# Fitting a nanobody to a DUF1687 protein from Erysiphaceae

A binder at this site had to cover hydrophobic side chains scattered among charged and polar ones, without burying a polar group that lacked a partner. The target was a putative DUF1687 domain-containing protein from Erysiphaceae, and the binder was a nanobody. All structures and effects described here came from prediction, and real binding may differ.

Target sequence: MFRFHKTLDVITLFHKTNSSASRNVYNILKKASENASAASSGVSSSSDSSSFKKRDPFELEITEELPTRDQLRSILEYVREGPGIESVIINGAKNEDDAWKKMIANSDNLHRPLIVDWTRGRATSQTNESEILKMIGLQI

Starting nanobody: QVQLQESGGGLVQAGGSLRLSCVASGRIDSNYQMVWFRQAPGKERKFVAAIYGSSTSYAESVKGRFTISRDNAKNTVHLQMNSLKPEDTAVYYCHSLNLGTLVAYWGKGTQVTVSS

Predicted starting complex, target first:
């Protein structure tokens, strides 16, 4: 299905409905998206130059589908700031090709919840609210 | 599918200006967001500015000094950098994101060095 986005920013949650951690992250992101939209339409503190809550509205995409191979490559590039990064995203992965093979062989090898901020080039499997909000630019 | 080539980097004194260009080859249509990132040595790559259609967004540290623009006829994105500071020293990367497929491409980068 072709999608036409009105906002600059897209965040995807690779969700696992049966996981309480994933449902909690879903709620965190849903609230963050609603707050960003409310701040955009209303002139709250007007100190939107502050780094604390300075996120433009974003489209939140929730999916239980696996990332495509190209999406996985992008996700791994976003987290490739340290050695062994592939295994943070795909359990046991040693490199990009291995990550793809392991994910296809067993979809449970994908660490979920997985949050990807495509515009800012960041991704995390963290479930801590403070860390999630920091990554998407809503807290210091 | 999409290849990106940055140019326009160089050495400039603090307070000076530079204009970066990113020429895209391949399919760039209305679904593509174009983004500039920068990376100082040993640091993570950081968002600088984005453009999608007529919408733009800037990192707080560059707002008011940098301007992103797009020339669709030349398939080119520009970053006009004014009032440069030594802290702006980094490799600047052009990044394209197809918002329909969420597939991203990166350029090879261009060095910007701002001397005090």
């Amino acid at each position: 299905m072709f999608r036409f986005h009105k906002t600059l920013d897209v965040i995807t949650l690779f969700h696992k409905t049966n996981s309480s951690a994933s449902r909690n992250v879903y709620n965190i992101l849903k609230k963050a998206s609603e707050n960003a939209s409310a701040a955009s339409s209303g002139v709250s503190s007007s100190s939107d130059s502050s780094s604390f809550k300075k996120r433009d509205p974003f489209e939140l995409e929730i999916t239980e589908e696996l990332p495509t191979r190209d999406q996985l490559r992008s996700i791994l590039e976003y987290v490739r700031e340290g050695p062994g990064i592939e295994s943070v995203i795909i359990n046991g992965a040693k490199n990009e090709d291995d990550a793809w093979k392991k994910m296809i062989a067993n979809s449970d090898n994908l660490h979920r919840p997985l949050i990807v901020d495509w515009t800012r080039g960041r991704a995390t499997s963290q479930t801590n609210e403070s860390e999630i909000l920091k990554m998407i630019g809503l807290q210091i | 599918q999409v290849q990106l080539q940055e140019s326009g980097g160089g050495l400039v004194q603090a307070g000076g200006s530079l204009r970066l260009s990113c020429v895209a080859s391949g399919r760039i249509d209305s679904n593509y967001q174009m983004v500039w990132f920068r990376q100082a040595p040993g640091k993570e790559r950081k968002f600088v500015a984005a453009i999608y259609g007529s919408s733009t967004s800037y990192a707080e540290s560059v707002k008011g000094r940098f301007t992103i623009s797009r020339d669709n006829a030349k398939n080119t994105v520009h970053l006009q950098m004014n009032s440069l500071k030594p802290e702006d020293t980094a490799v600047y990367y052009c990044h394209s994101l197809n918002l329909g497929t969420l597939v991203a491409y990166w350029g090879k980068g261009t060095q910007v060095t701002v001397s005090s």

Residues are numbered sequentially along each chain, not by an antibody scheme. Every substitution was made in the nanobody, on the best design so far.

## The target's Leu8 loop

In the starting model, the nanobody's CDR1 and CDR2 loops met the target's Leu8, while CDR3 lay against Val10, Trp118, Asp70 and Gln71. Framework residues Phe37, Phe47 and Trp106 extended the interface to the target's Arg120, Gly121 and Tyr78.

The first step combined Q33R and Y52K, and predicted affinity fell. In CDR1, Gln33 had hydrogen-bonded to the target's Thr119 and Leu8 backbone; in CDR2, Tyr52 had packed against Leu8. The variant could not be placed reliably, perhaps because long, positive side chains suited the surroundings of that leucine poorly.

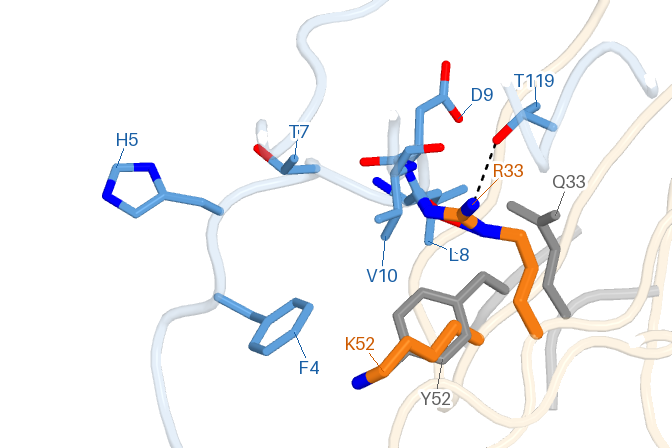
Q33R and Y52K near target Thr7, Leu8 and Thr119, with old side chains gray, new ones orange and target residues blue. Dashes in these pictures mark polar contacts in a single prediction; the discussion ignores those that don't recur across predictions.

With N31M, Y52R and L102N, computed binding went down sharply. Asn31 had no lasting contact, but Tyr52 had touched the target's Leu8, and Leu102 in CDR3 had covered Val10 and Trp118. No dependable complex emerged; losing hydrophobic cover in two places was a plausible cause.

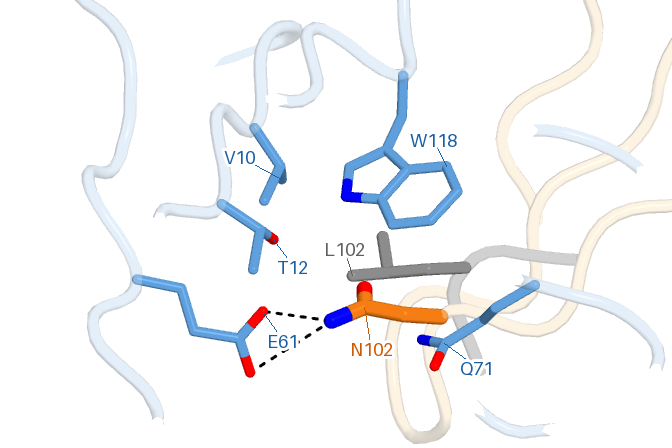
L102N beside target Val10 and Trp118.

The CDR2 pair S55E and S57H was predicted to be harmful. Glu55 reached the target's Thr7 as well as Leu8, while His57 kept the serine's hydrogen bond to target Asp56 and added packing against it and Leu8. These fuller contacts did not explain the decline.

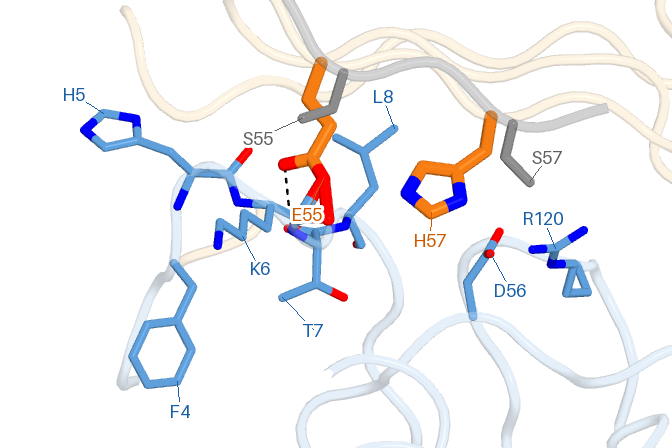
S55E and S57H near target Thr7, Leu8 and Asp56.

Q33R, Y52R and L99D together made the nanobody much less likely to bind, by the model. Its position became uncertain. Besides replacing Gln33 and Tyr52 again, this step put a charge on CDR3 residue 99, which had grazed the target's nonpolar Leu8 and Val10.

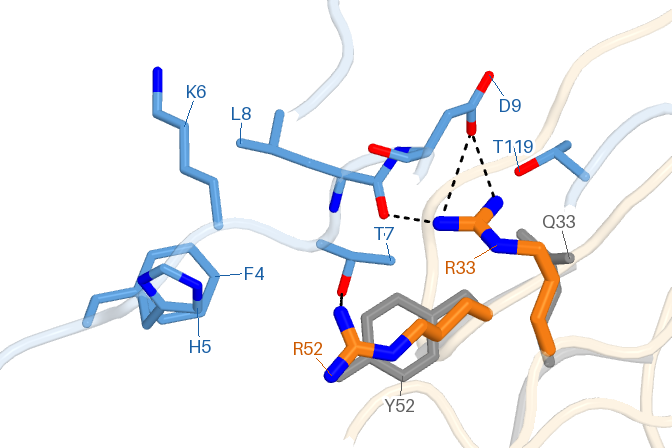
Q33R and Y52R near target Thr7, Leu8 and Thr119.

Predicted affinity decreased with N31L and S57H. Asn31 in CDR1 had made no regular contact, whereas Ser57 had hydrogen-bonded to the target's Asp56. The new arrangement was too uncertain to interpret, although both variants carrying His57 had now fared worse. The starting sequence remained the best design so far.

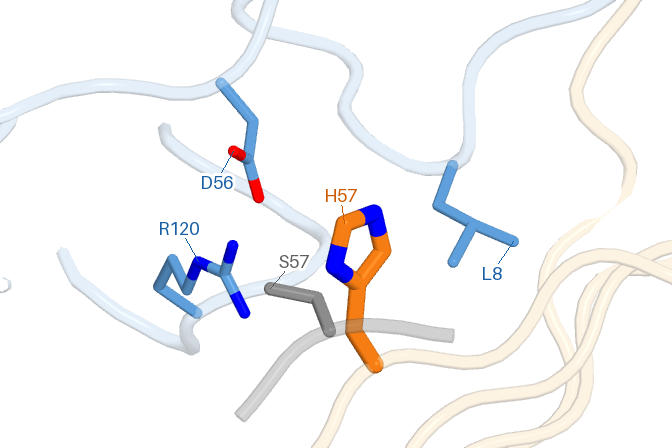
S57H near target Leu8, Asp56 and Arg120.

## The surface around the target's Trp118 and Arg120

The next step introduced S57D, L97F and V103N, and predicted affinity increased. Asp57 traded the hydrogen bond to target Asp56 for a salt bridge with Arg120, although it remained near Asp56's like charge. In CDR3, Phe97 reached the target's Val10 as well as Trp118, as a broad ring could. Asn103 only brushed Thr68 and Gln71, where valine had packed on Asp70.

Elsewhere, the nanobody's Ala104 met Trp118, Tyr105 met Asp70, and Trp106 hydrogen-bonded to Ser74, while Tyr52 left Leu8 and Leu102 left Trp118. The salt bridge and wider packing offered likely explanations, but no substitution could be credited alone. All three were carried forward.

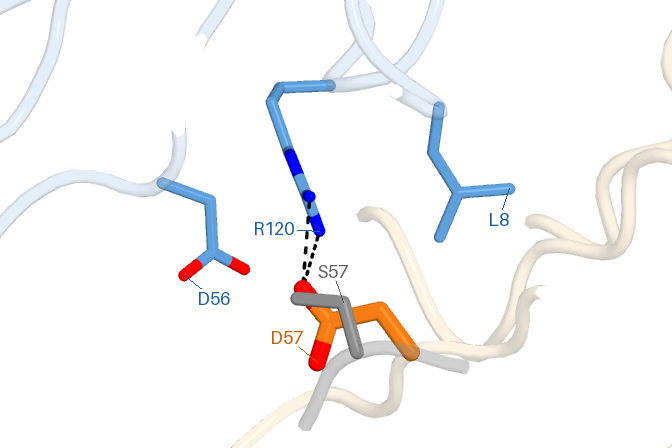
S57D near target Asp56 and Arg120.

With Q33Y and L99A added, computed binding went up. Tyr33 gave up glutamine's hydrogen bonds, formed one to the target's Thr7 backbone, and packed against Leu8 and Val10. Ala99 lost leucine's contact with Val10, but the nanobody's Leu102 now covered Val10 and Trp118, and Asn103 settled against Asp70. A Leu102 backbone bond to Gln71 and Tyr105's packing on Asp70 were lost. The aromatic ring may have suited the hydrophobic patch, with alanine leaving room for its neighbours. Both substitutions joined the best design so far.

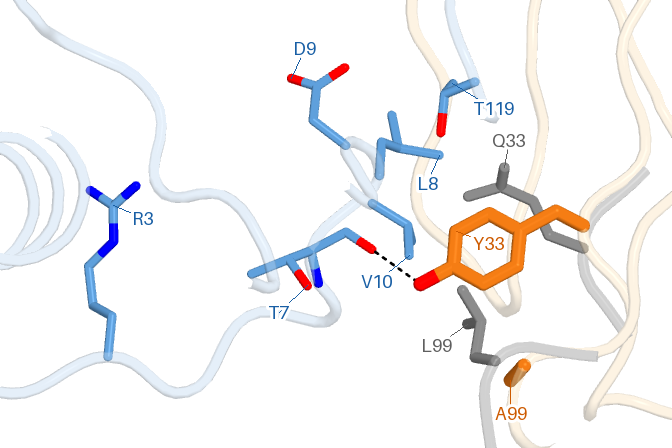
Q33Y and L99A near target Thr7, Leu8 and Val10.

A50H with F97W was predicted to be very harmful. Ala50 in CDR2 had sat at the fringe of the target's Leu8 and Thr119, and Phe97 now rested on Val10, Trp118 and Thr119. Enlarging both may have crowded the interface, though no reliable structure was available to show it.

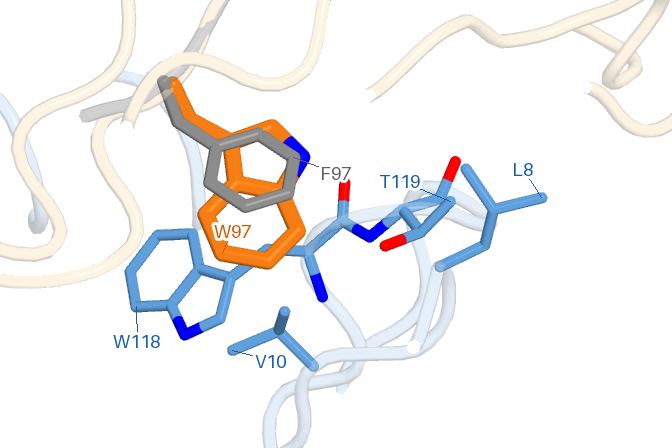
F97W, laid onto the earlier design's pose, near target Val10, Trp118 and Thr119.

Computed binding went down after T56V and Y105F. Like threonine, Val56 in CDR2 scarcely reached the target's Leu8, and Phe105 in CDR3 kept a faint contact with Asp70 but not Ser74. Each change removed a hydroxyl that may have been comfortable in water, but the contacts gave no clear explanation.

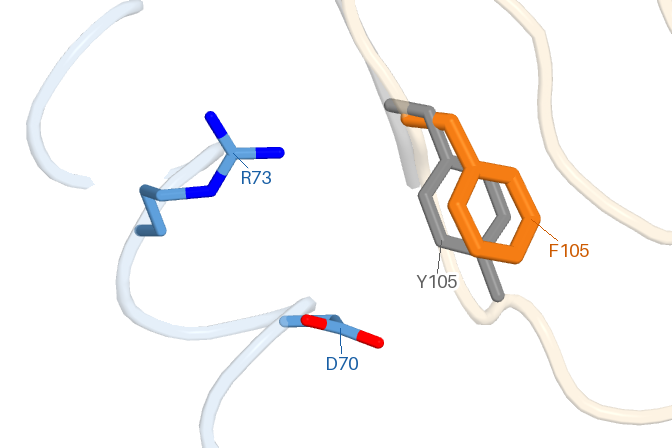
Y105F near target Asp70 and Arg73.

Three CDR3 substitutions, F97L, A99I and N103V, brought a steep fall in predicted affinity and left the binding position unresolved. They removed the ring from the target's Trp118 patch and added bulk where Ala99 had made no steady contact. Valine also lacked the amide with which Asn103 now hydrogen-bonded to target Thr68.

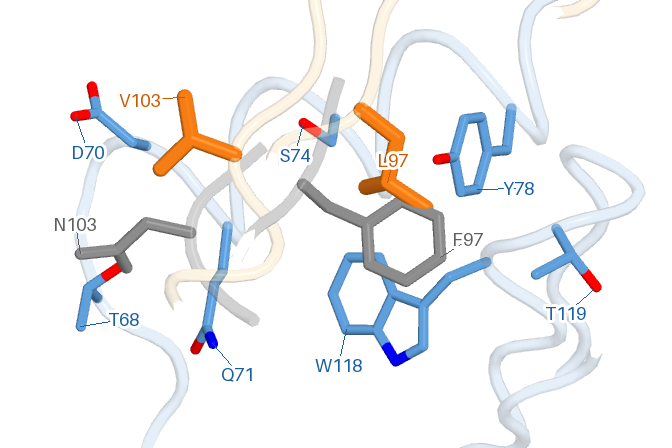
F97L and N103V near target Thr68, Asp70 and Trp118.

F97V and L102D made binding far less likely, by the model. Both original side chains had packed on the target's Val10 and Trp118. No trustworthy complex was obtained, but a short valine would probably cover less of this patch, and aspartate would be costly to bury there.

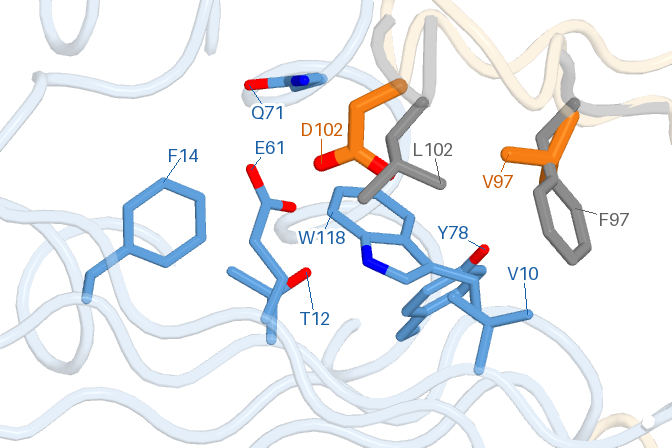
F97V and L102D, laid onto the earlier design's pose, near target Val10 and Trp118.

After S55R, D57E and F97W, predicted affinity dropped markedly. Ser55 had hydrogen-bonded to the target's Lys6 backbone and touched Leu8, Asp57 had paired with Arg120, and Phe97 had lain against Trp118. Every replacement was larger, so poor fit was a possible cause, but the variant's placement was uncertain.

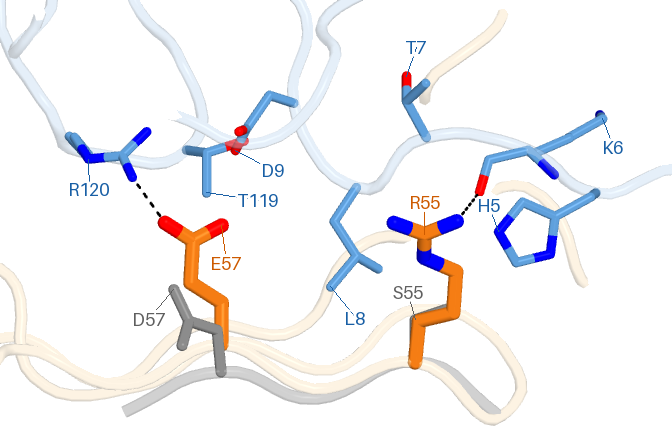
S55R and D57E near target Lys6, Leu8 and Arg120.

## The edges of the site, from the target's Lys6 to Asp70

The CDR1 substitutions S30N and Y33F were predicted to be harmless, with no real gain. Residue 30 stayed clear of the target. Phe33 lost the hydrogen bond to the target's Thr7 backbone but retained Leu8 and Val10 and reached His5; Ser55's bond to Lys6 also disappeared. This suggested that the ring mattered more than its hydroxyl. The best design so far kept Ser30 and Tyr33.

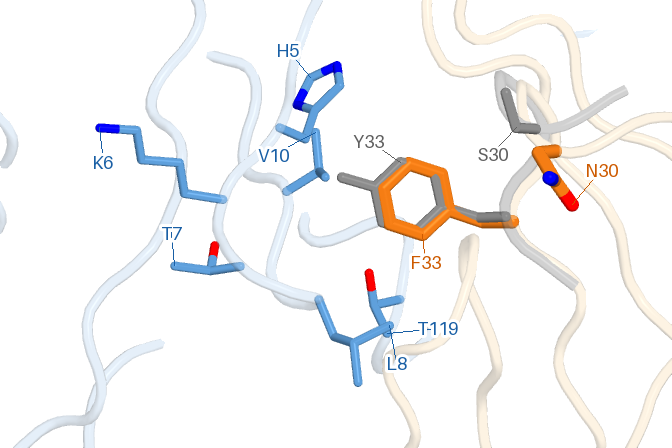
S30N and Y33F near target His5, Thr7, Leu8 and Val10.

Y33H, G53D and T101S lowered predicted affinity. His33 still packed on the target's Leu8 and Val10 and hydrogen-bonded to the Thr7 and Leu8 backbone, while residue 53 in CDR2 remained out of contact. In CDR3, Ser101 lost threonine's backbone bond to target Gln71, and Leu102 came away from Val10 and Trp118. That loosening may have outweighed new packing by the nanobody's Ala50 and Tyr52 around Leu8.

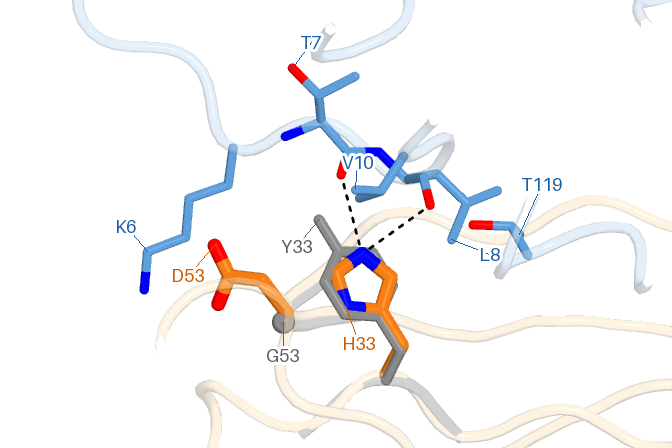
Y33H and G53D near target Thr7, Leu8 and Val10.

Pairing Y52K with N103V sent computed binding down a long way. Tyr52 had packed against the target's Lys6, whereas Lys52 only grazed Leu8, possibly repelled by the like charge. Val103 lost the hydrogen bond to Thr68 and most of the contact with Asp70. The nanobody's Ser55 and Leu102 also let go of Lys6 and Val10, respectively.

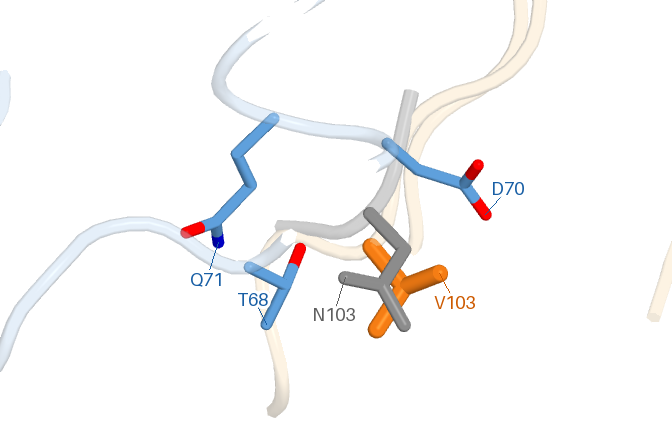
N103V near target Thr68, Asp70 and Gln71.

The combination I51L, Y52S and N103V was predicted to be strongly harmful. Residue 51 in CDR2 remained marginal to the target's Leu8, Ser52 hydrogen-bonded to Lys6 in place of ring packing, and Val103 touched Asp70 without bonding to Thr68. The framework lost Arg45's salt bridge to target Glu77 and Trp106's bond to Ser74, and Leu102 left Val10. New contacts with Lys6 and Gln71 apparently did not compensate.

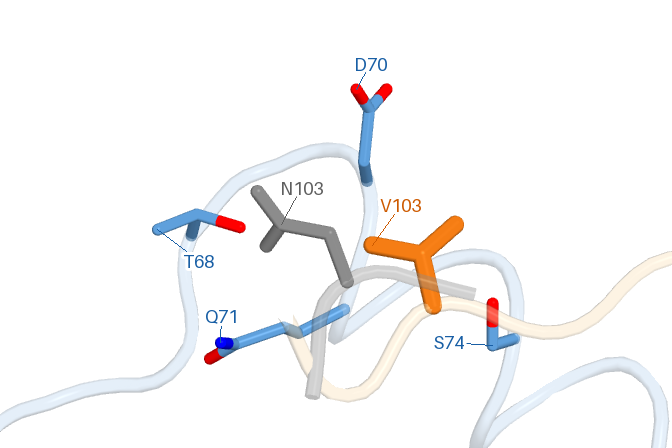
N103V near target Thr68, Asp70 and Ser74.

With D57Y and N103V, predicted affinity decreased greatly, and the complex could not be modelled with confidence. The substitutions removed the groups that had paired with the target's Arg120 and Thr68. Every step that restored Val103 had fared much worse, although it was never tested alone.

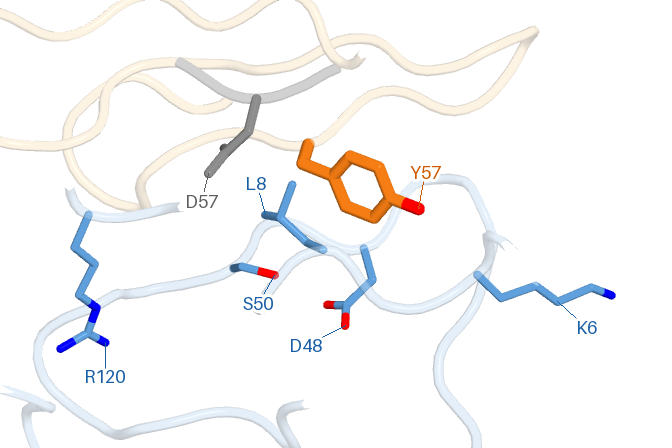
D57Y near target Leu8 and Arg120.

Y52D, G53S and F97Y left the nanobody much less likely to bind, by the model. They removed the ring beside the target's Lys6, restricted a flexible glycine that made no steady contact, and added a hydroxyl to the ring on Val10 and Trp118. Without a reliable structure, these effects could not be separated.

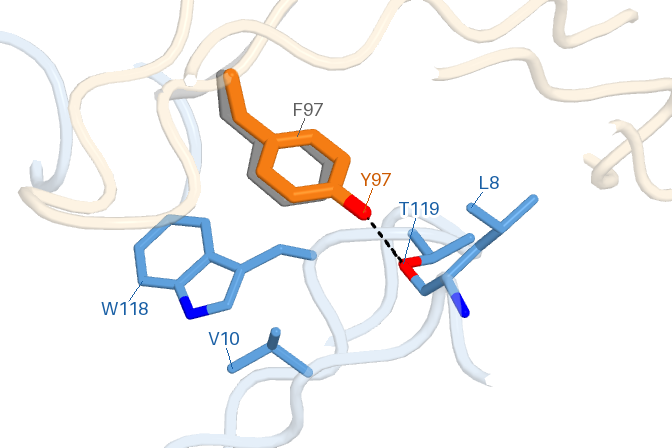
F97Y near target Val10, Trp118 and Thr119.

## What the target wants from a binder

The best design overall carried Q33Y, S57D, L97F, L99A and V103N. Its predicted affinity was far higher than that of the starting nanobody, and its interface was modelled with confidence.

Final nanobody: QVQLQESGGGLVQAGGSLRLSCVASGRIDSNYYMVWFRQAPGKERKFVAAIYGSSTDYAESVKGRFTISRDNAKNTVHLQMNSLKPEDTAVYYCHSFNAGTLNAYWGKGTQVTVSS

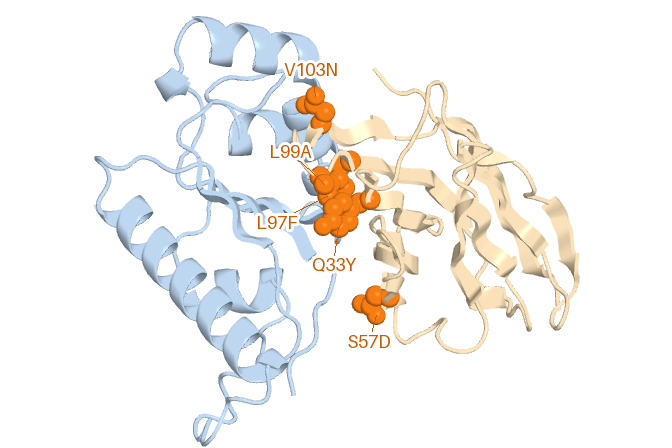
The final complex, with the target pale blue, the nanobody pale orange and side chains that differ from the start as orange spheres.

The predictions favored a hydrophobic centre over the target's Leu8, Val10 and Trp118, made from tyrosine or phenylalanine at nanobody position 33, phenylalanine at 97 and leucine at 102, with a small alanine at 99. Around it they favored the nanobody's Asp57 opposite Arg120, Asn103 beside Thr68 and Asp70, and Tyr52 and Ser55 along the Lys6 loop. Framework residues Phe37 and Phe47 packed on the target's Arg120, while Arg45 and Trp106 engaged Glu77, Ser74 and Tyr78.

The models disfavored variants with charges at nanobody positions 33, 52, 99 or 102, longer side chains at 55 or 57, any tested replacement of Phe97, or a return to Val103. Because substitutions always came in groups, these preferences were inferences rather than isolated effects.